User: How does this antibody Fv sit on its target, a Fido domain-containing protein from a Candidatus Aenigmatarchaeota archaeon?
Starting design: VH: QVQLQESGPGLVKPSETLSLTCTVSGFSISNYYWSWIRQPPGKGLEWIGYISYSGSTNFHSPLKSRVTISVDTSKNQFSLKLSSVTAADTAVYYCAKGGDARDYLSNVARGFDYWGQGTLVTVSS VL: DIQMTQSPSSLSASVGDRVTITCRASENIIGLLAWYQQKQGKAPKLLLYAFGNLEDGVPSRFSGSGSGTDYTLTISSLQPEDFATYFCQHVPGGSQTFGQGTKLEIK
Target, possibly one domain of the full protein: MNSEYIISKDQIKWINRKYGGGLRSDAEIESALHLGKGKSAFRKIAYLWRAILVGHPFTDGNKRTALITALTMLKACKIKTGKKVNENLVSGIRKIAGENVTNVNRIERLIRYAVTGD

The two are predicted to dock like this:
């Protein structure tokens, strides 16, 4: 019931401050959190990754914030992570940012691949 | 093989400046974040600060006013200066390797994976 | 700066025991914590980095858990080479602090 978001907007902003970023706007993060309500962990992360990696809500540290947000959410859901999962998530982040991927289904597939290796 | 080696005077007089150098082999110094950490005898670890290849620094707040960290890429070295030392600055000083400075994602979530052997610096008259 | 407080400060255990060491942060650090092992007269060695990830070459008997402000290092079956001092550390790229250490001694 109370786990509809897994992570809060304030926690995401706190993560970014550790990497020296400043906030431009949290509107896309807020929207991503609401779109993810009632969705799987992978889908929730996908909405947030689109908001962070493409929407650039922060002046700096968007990729690092996206990585730590995903790892925090996967851990909270007791989904196994480790060196290989982390490397695959980094690869996915670079692909989304470099190609400006906006399709949430494609972002979700990249996240699922990172976790499952398929 | 990666090696980090601290060097510098083992004895420093009170009120003077402690000066140490870390020589890095096996990695280009320009690729990573580099830190100084100290450990007073029989006590815990205290992070002093880091430097990146770009010259970006950050320091432990209580030490910030007394600390300078610098890099010399031609010698593959980075250095610590700690001014106005007292007996409380007596410690084993370590240099340590952080994440890849060229890839800002690589320093996320990682600690220090390579350390020097440490060098004792005693502050005494 | 974030303060890291370890407990216990020292601990006696026998080979084969399950050992736990705790680390408390002064604020929520969301799993951004590393663990180090330091043997007498040696530099620290990285064991675990953030989110309980095991450093290469570290035995699987070492594991990390916790969330928010409270974190635990566990050694599932203590070996003779595990007697050392253990430190936690908050691990962003910025200002950092270590815990004060936990000395693990043979009983």
């Amino acid at each position: 019931m109370n786990s509809e978001y897994i992570i809060s907007k304030d926690q995401i902003k706190w993560i970014n401050r550790k990497y020296g970023g400043g906030l431009r706007s949290d509107a896309e993060i807020e929207s991503a959190l609401h779109l993810g309500k009632g969705k799987s962990a992978f889908r929730k992360i996908a909405y947030l990754w689109r908001a962070i990696l493409v929407g650039h809500p922060f002046t700096d540290g968007n990729k690092r914030t996206a990585l730590i947000t995903a790892l925090t959410m996967l851990k909270a859901c007791k989904i196994k992570t480790g060196k290989k999962v982390n490397e695959n998530l980094v690869s996915g982040i670079r692909k989304i940012a470099g190609e400006n991927v906006t399709n949430v289904n494609r972002i979700e597939r990249l996240i699922r691949y990172a976790v499952t290796g398929d | 093989q990666v090696q980090l080696q601290e060097s510098g005077p083992g004895l420093v007089k009170p009120s003077e400046t402690l000066s140490l150098t870390c020589t890095v082999s096996g990695f280009s110094i320009s690729n990573y974040y580099w830190s100084w950490i100290r450990q007073p005898p029989g006590k815990g670890l205290e992070w002093i600060g880091y430097i990146s290849y770009s010259g970006s620094t950050n320091f432990h707040s209580p030490l910030k006013s007394r600390v300078t960290i610098s890099v010399d890429t031609s010698k593959n070295q980075f250095s610590l200066k700690l001014s106005s030392v007292t007996a409380a600055d007596t410690a084993v000083y370590y240099c340590a390797k952080g994440g890849d400075a060229r890839d800002y994602l690589s320093n996320v979530a990682r600690g220090f994976d390579y350390w020097g052997q440490g060098t004792l610096v005693t502050v005494s008259s | 700066d974030i303060q890291m407080t370890q407990s216990p400060s020292s601990l006696s255990a026998s080979v084969g025991d399950r050992v736990t060491i705790t680390c408390r942060a002064s604020e929520n650090i969301i799993g951004l914590l590393a663990w180090y092992q330091q043997k007498q007269g040696k530099a620290p060695k990285l064991l675990l980095y953030a989110f309980g990830n095991l450093e290469d070459g570290v035995p699987s008997r070492f594991s990390g858990s916790g969330s928010g402000t409270d974190y635990t290092l566990t050694i599932s079956s203590l070996q003779p080479e595990d007697f050392a001092t253990y430190f936690c550390q908050h691990v962003p790229g910025g200002s950092q602090t270590f815990g004060q250490g936990t000395k693990l001694e043979i009983k």

Expert: All structures and binding changes here are computed, not measured in the lab. Numbering is sequential along each chain and follows no antibody scheme.

The site is mostly helical. In CDR-H3, heavy D103 forms a salt bridge with target R94, heavy Y104 rests on R64, heavy L105 meets K63, R64 and V90, and heavy V108 lies among Y19, R64, L67 and I68.

In CDR-L1, light E27 hydrogen-bonds to target W14, light I30 covers W14 and I15, and light L32 touches I68. In CDR-L2, light F51 sits against target I68 and L71, light N53 hydrogen-bonds to the G82 backbone, and light D56 forms a salt bridge with K83. This design is our first incumbent, the one to beat.

User: Would the light Y49Q mutant be a stronger or a weaker candidate for binding?

Expert: Neither; it is predicted to be equivalent, so the incumbent stays. This framework tyrosine only grazes target K83 and N86, and glutamine makes no lasting contact. There seems to be little to lose here.

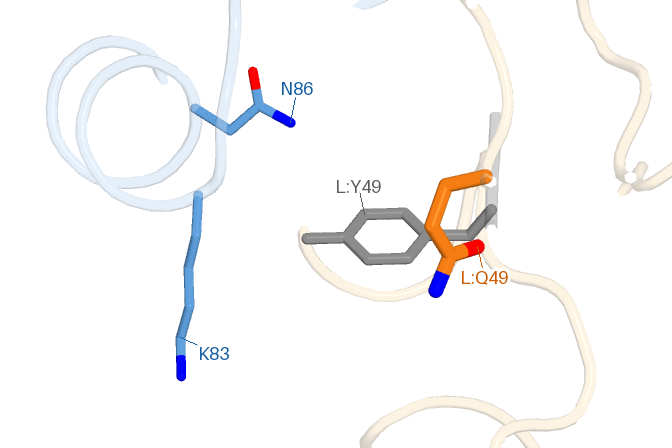
Light Y49Q near target K83 and N86, with the old side chain gray, the new one orange and target residues blue. Each close-up shows one of several predicted models, with close polar atoms joined by dashes; some don't hold up in repeat predictions, and the text doesn't count them.

User: Claim: light F51Y and the incumbent bind about equally. True or false?

Expert: False; the mutant is predicted to bind worse and is dropped. Phenylalanine lies on nonpolar target I68 and L71, where an added hydroxyl may be costly to bury. That is an inference, since the mutant has no reliable pose.

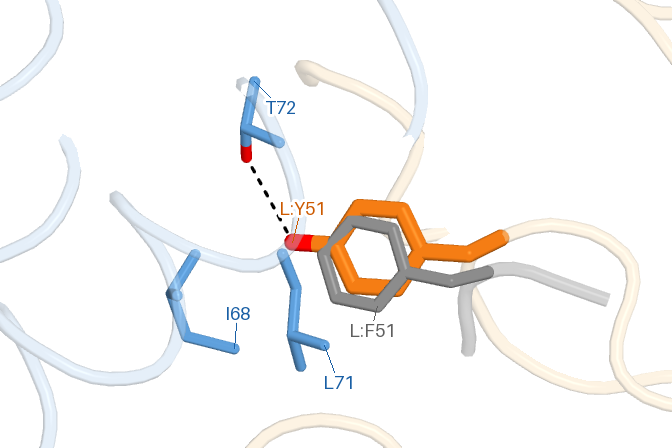
Light F51Y with target I68, L71 and T72.

User: Does the antibody bind better with light I30P?

Expert: No, predicted binding is about the same, and isoleucine stays. Proline, also nonpolar, covers the same target residues, W14 and I15. Light N53 picks up a hydrogen bond to target T81 without evident benefit.

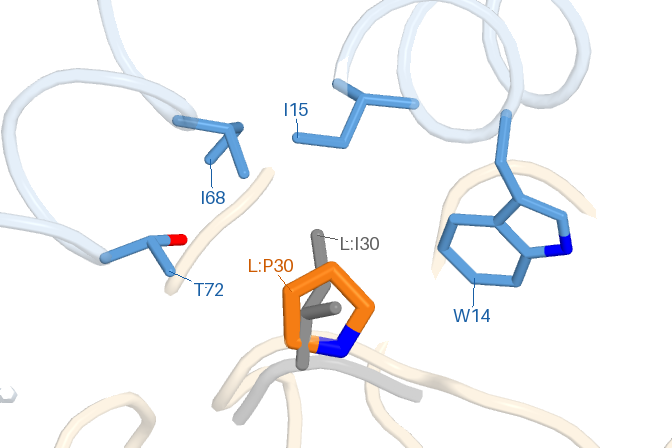
Light I30P with target W14, I15, I68 and T72.

User: Is it correct that heavy D103F with light F51I outperforms the incumbent?

Expert: No, the pair is predicted to underperform and is not kept. Heavy D103F removes the charge that pairs with target R94, while light F51I replaces the flat ring on target I68 and L71 with a smaller, branched side chain. Either could hurt, and the mutant's placement is too uncertain to show new contacts.

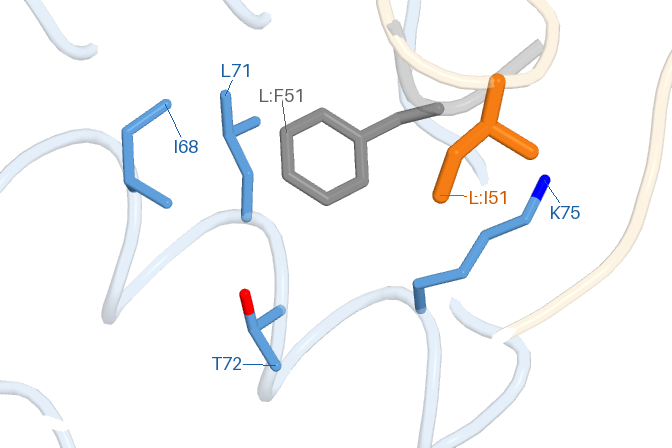
Light F51I, laid onto the earlier design's pose, with target I68, L71, T72 and K75.

User: Tell me whether light E27Y with light F51M leaves binding better or worse.

Expert: Worse, by the prediction, so neither is carried forward. The mutant gives up both the glutamate that bonds to target W14 and the ring on target I68 and L71. Flexible methionine may be a poor stand-in for that ring, but no dependable pose emerges and the two effects cannot be separated.

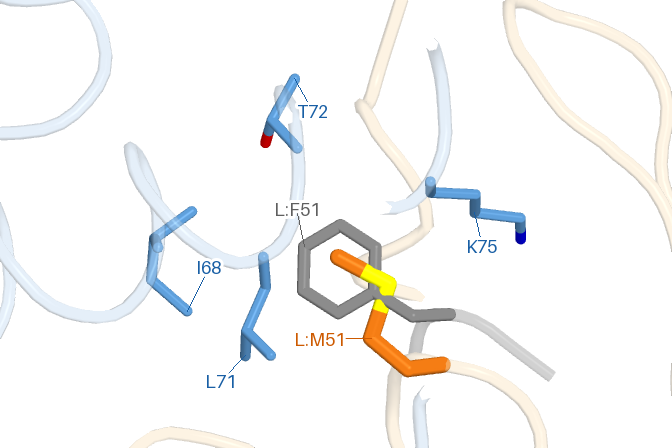
Light F51M with target I68, L71, T72 and K75.

User: Would heavy A109V with light E27Y make a stronger or a weaker candidate?

Expert: A weaker one, as computed, and the incumbent holds. Heavy A109 in CDR-H3 only brushes target Y19, and valine adds branching close to the backbone. The glutamate facing target W14 is again replaced. Light E27Y is a suspect, though never tested alone, and the mutant's own contacts are uncertain.

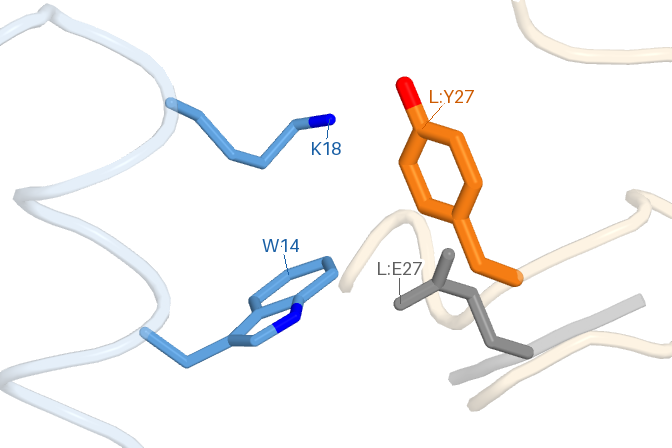
Light E27Y with target W14 and K18.

User: True or false: heavy Y104K binds about as well as the incumbent?

Expert: False; it is predicted to bind better and becomes the incumbent. Lysine rests on target R64 as tyrosine does, but brings two positive charges together, so that contact does not explain the gain. Heavy S106 acquires a hydrogen bond to target R94 and light L32 eases away from target I68, so a small repositioning may be responsible.

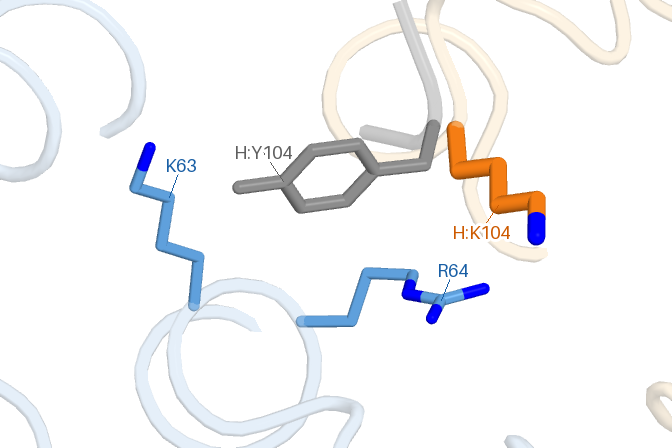
Heavy Y104K with target K63 and R64.

User: Does light L32Y improve binding?

Expert: No, predicted binding is far worse, and leucine stays. In this incumbent it only skims target Y19 and I68, but light contact need not mean spare room. Tyrosine may be too bulky or polar, though there is no trustworthy pose to confirm it.

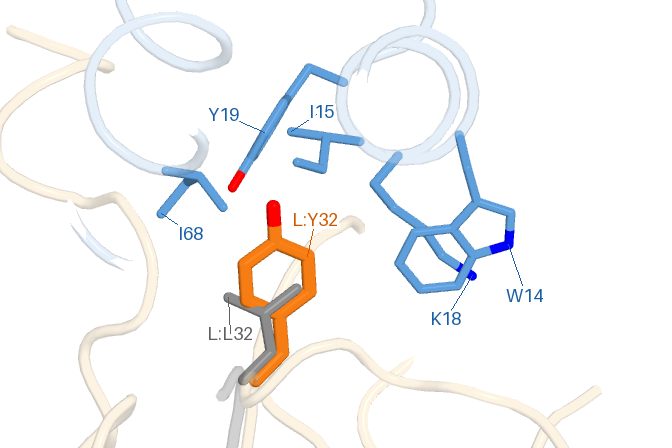
Light L32Y with target W14, I15, K18, Y19 and I68.

User: Is it correct to say that light G31H outperforms the incumbent?

Expert: Yes, it is predicted to, and it takes over. This CDR-L1 glycine has no stable contact, whereas histidine reaches target K75, plausibly adding useful surface against the long lysine side chain. Light F51 also meets target T72, and the light E27 bond to target W14 reappears, while the heavy S106 bond to target R94 goes.

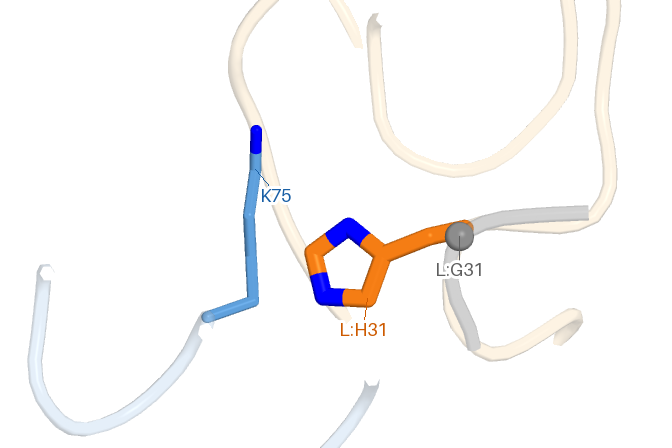
Light G31H with target K75.

User: Tell me whether light I30F leaves the antibody binding better or worse.

Expert: Far better, in the prediction, making it the new incumbent. Phenylalanine keeps isoleucine's contacts with target W14 and I15 and adds Q11. A broad aromatic ring probably covers this tryptophan-bearing helix face more fully.

Around it, framework residue light I2 reaches target W14, light G93 makes a backbone-to-backbone hydrogen bond with target K18, and heavy S106 regains target R94. Light F51 loses target T72.

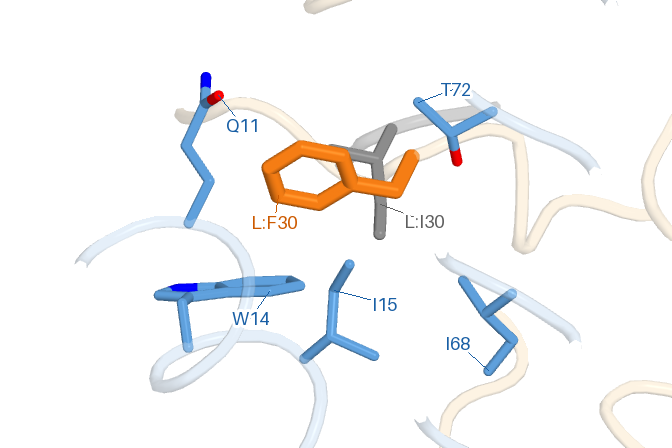
Light I30F with target Q11, W14, I15, I68 and T72.

User: Would heavy S56N with light F30I be stronger or weaker?

Expert: Far weaker, as modelled, so the incumbent stands. Neither serine nor asparagine at heavy 56, in CDR-H2, holds a target contact. Isoleucine at light 30 still touches target Q11, W14 and I15, and both it and light F51 add T72. However, light I2 loses target W14, light F51 loses K75, and light N53 loses a bond to the K83 backbone.

Removing the ring is the likely cause, given its large effect alone. Touching more residues need not mean fitting better.

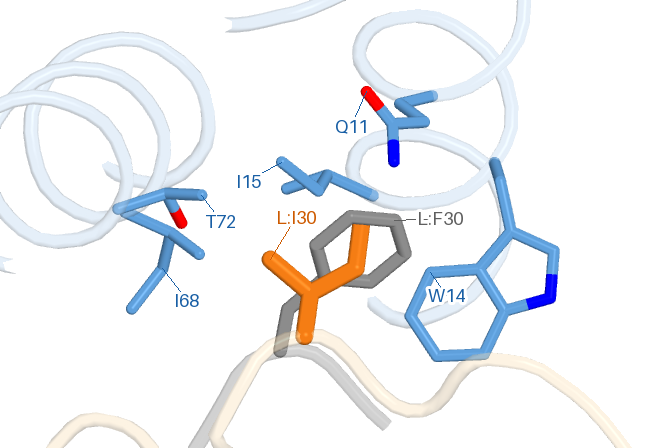
Light F30I with target Q11, W14, I15, I68 and T72.

User: Claim: light N28F with light F51Y about matches the incumbent. True or false?

Expert: False; the pair is expected to bind worse and is set aside. Light 28, in CDR-L1, only grazes target Q11 and W14 with either side chain. Tyrosine at light 51 retains target I68, L71 and K75 and even adds a hydrogen bond to T72, so the contacts do not explain the decline. It agrees with the earlier result for light F51Y alone, although light N28F may contribute.

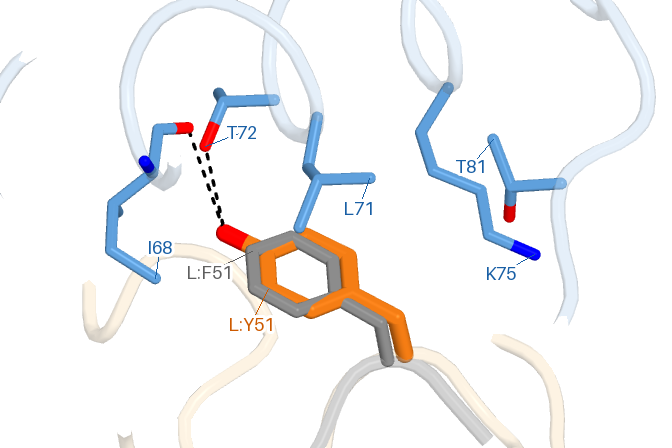
Light F51Y with target I68, L71, T72, K75 and T81.

User: Does the antibody bind better with heavy A109L and light P92I?

Expert: Yes, predicted binding improves, and both join the incumbent. Alanine at heavy 109 has no steady partner by now, whereas leucine reaches target L67, L71 and N86. In CDR-L3, proline at light 92 touches target K18, and isoleucine adds W14. Both plausibly cover more nonpolar surface, but neither can be credited separately.

Light F51 trades target I68 for T72, light N53 hydrogen-bonds to target N86, and the light G93 backbone switches its bond from target K18 to Y19.

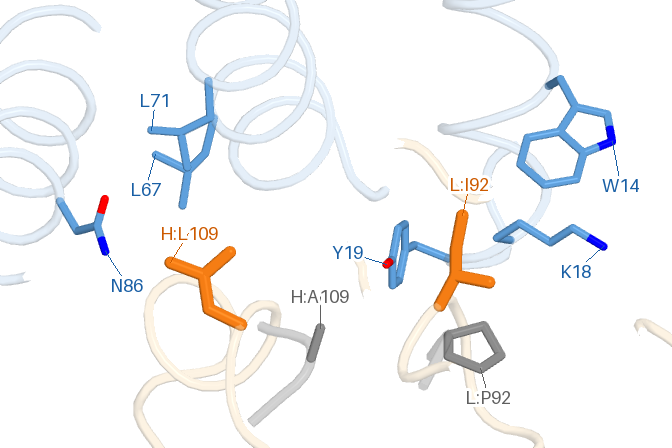
Light P92I and heavy A109L with target W14, K18, Y19, L67, L71 and N86.

User: Is it correct that light Y49N outperforms this incumbent?

Expert: No, predicted binding is on par, so tyrosine stays. Its faint contact with target K83 disappears with asparagine, as does the light N53 bond to target N86. Neither appears essential.

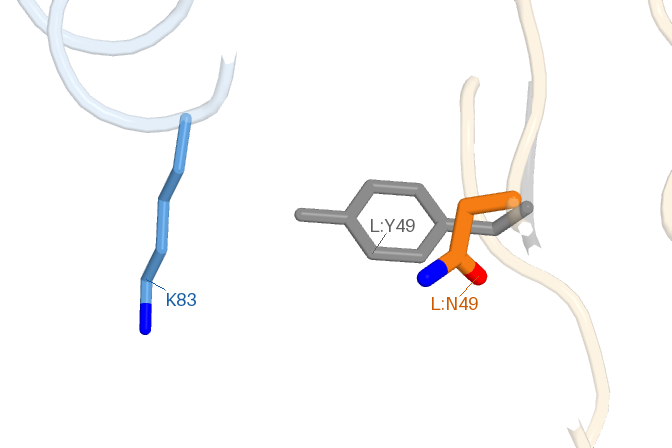
Light Y49N with target K83.

User: Which design comes out best overall?

Expert: The one carrying heavy Y104K and A109L with light I30F, G31H and P92I. It is predicted to bind far better than the start, with a confidently modelled interface.
Its sequence: VH: QVQLQESGPGLVKPSETLSLTCTVSGFSISNYYWSWIRQPPGKGLEWIGYISYSGSTNFHSPLKSRVTISVDTSKNQFSLKLSSVTAADTAVYYCAKGGDARDKLSNVLRGFDYWGQGTLVTVSS VL: DIQMTQSPSSLSASVGDRVTITCRASENIFHLLAWYQQKQGKAPKLLLYAFGNLEDGVPSRFSGSGSGTDYTLTISSLQPEDFATYFCQHVIGGSQTFGQGTKLEIK

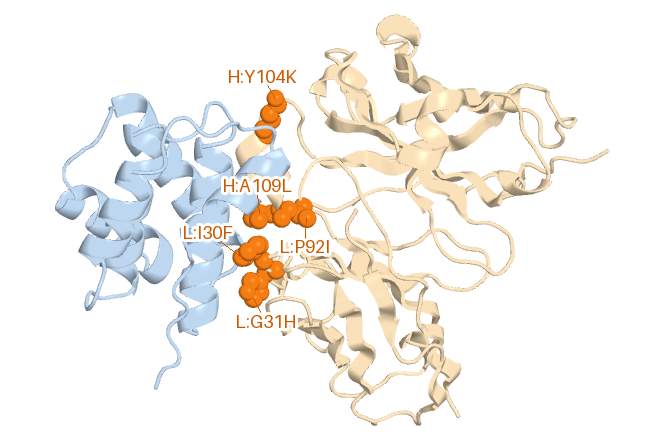
The whole final complex, with the target pale blue, the binder pale orange and side chains that differ from the start as orange spheres.

User: What does this target want from a binder?

Expert: The predictions favor nonpolar coverage of its helices, most clearly phenylalanine at light 30 against target Q11, W14 and I15. They also favor histidine at light 31 beside target K75 and, as a pair, leucine at heavy 109 and isoleucine at light 92. Lysine is preferred to tyrosine at heavy 104, for unclear reasons.

Heavy L105 and V108 with light L32 and F51 supply hydrophobic contact along target K63 to T72. Acidic heavy D103 and light D56 pair with target R94 and K83, and light E27 bonds to target W14, though their individual worth is untested.

The predictions argue against tyrosine at light 32 or 51 and against returning light 30 to isoleucine. Mutants that replace heavy D103 or light E27, or put isoleucine or methionine at light 51, also fare worse, but that evidence comes only from pairs. Small polar side chains at light 49 offer no predicted gain.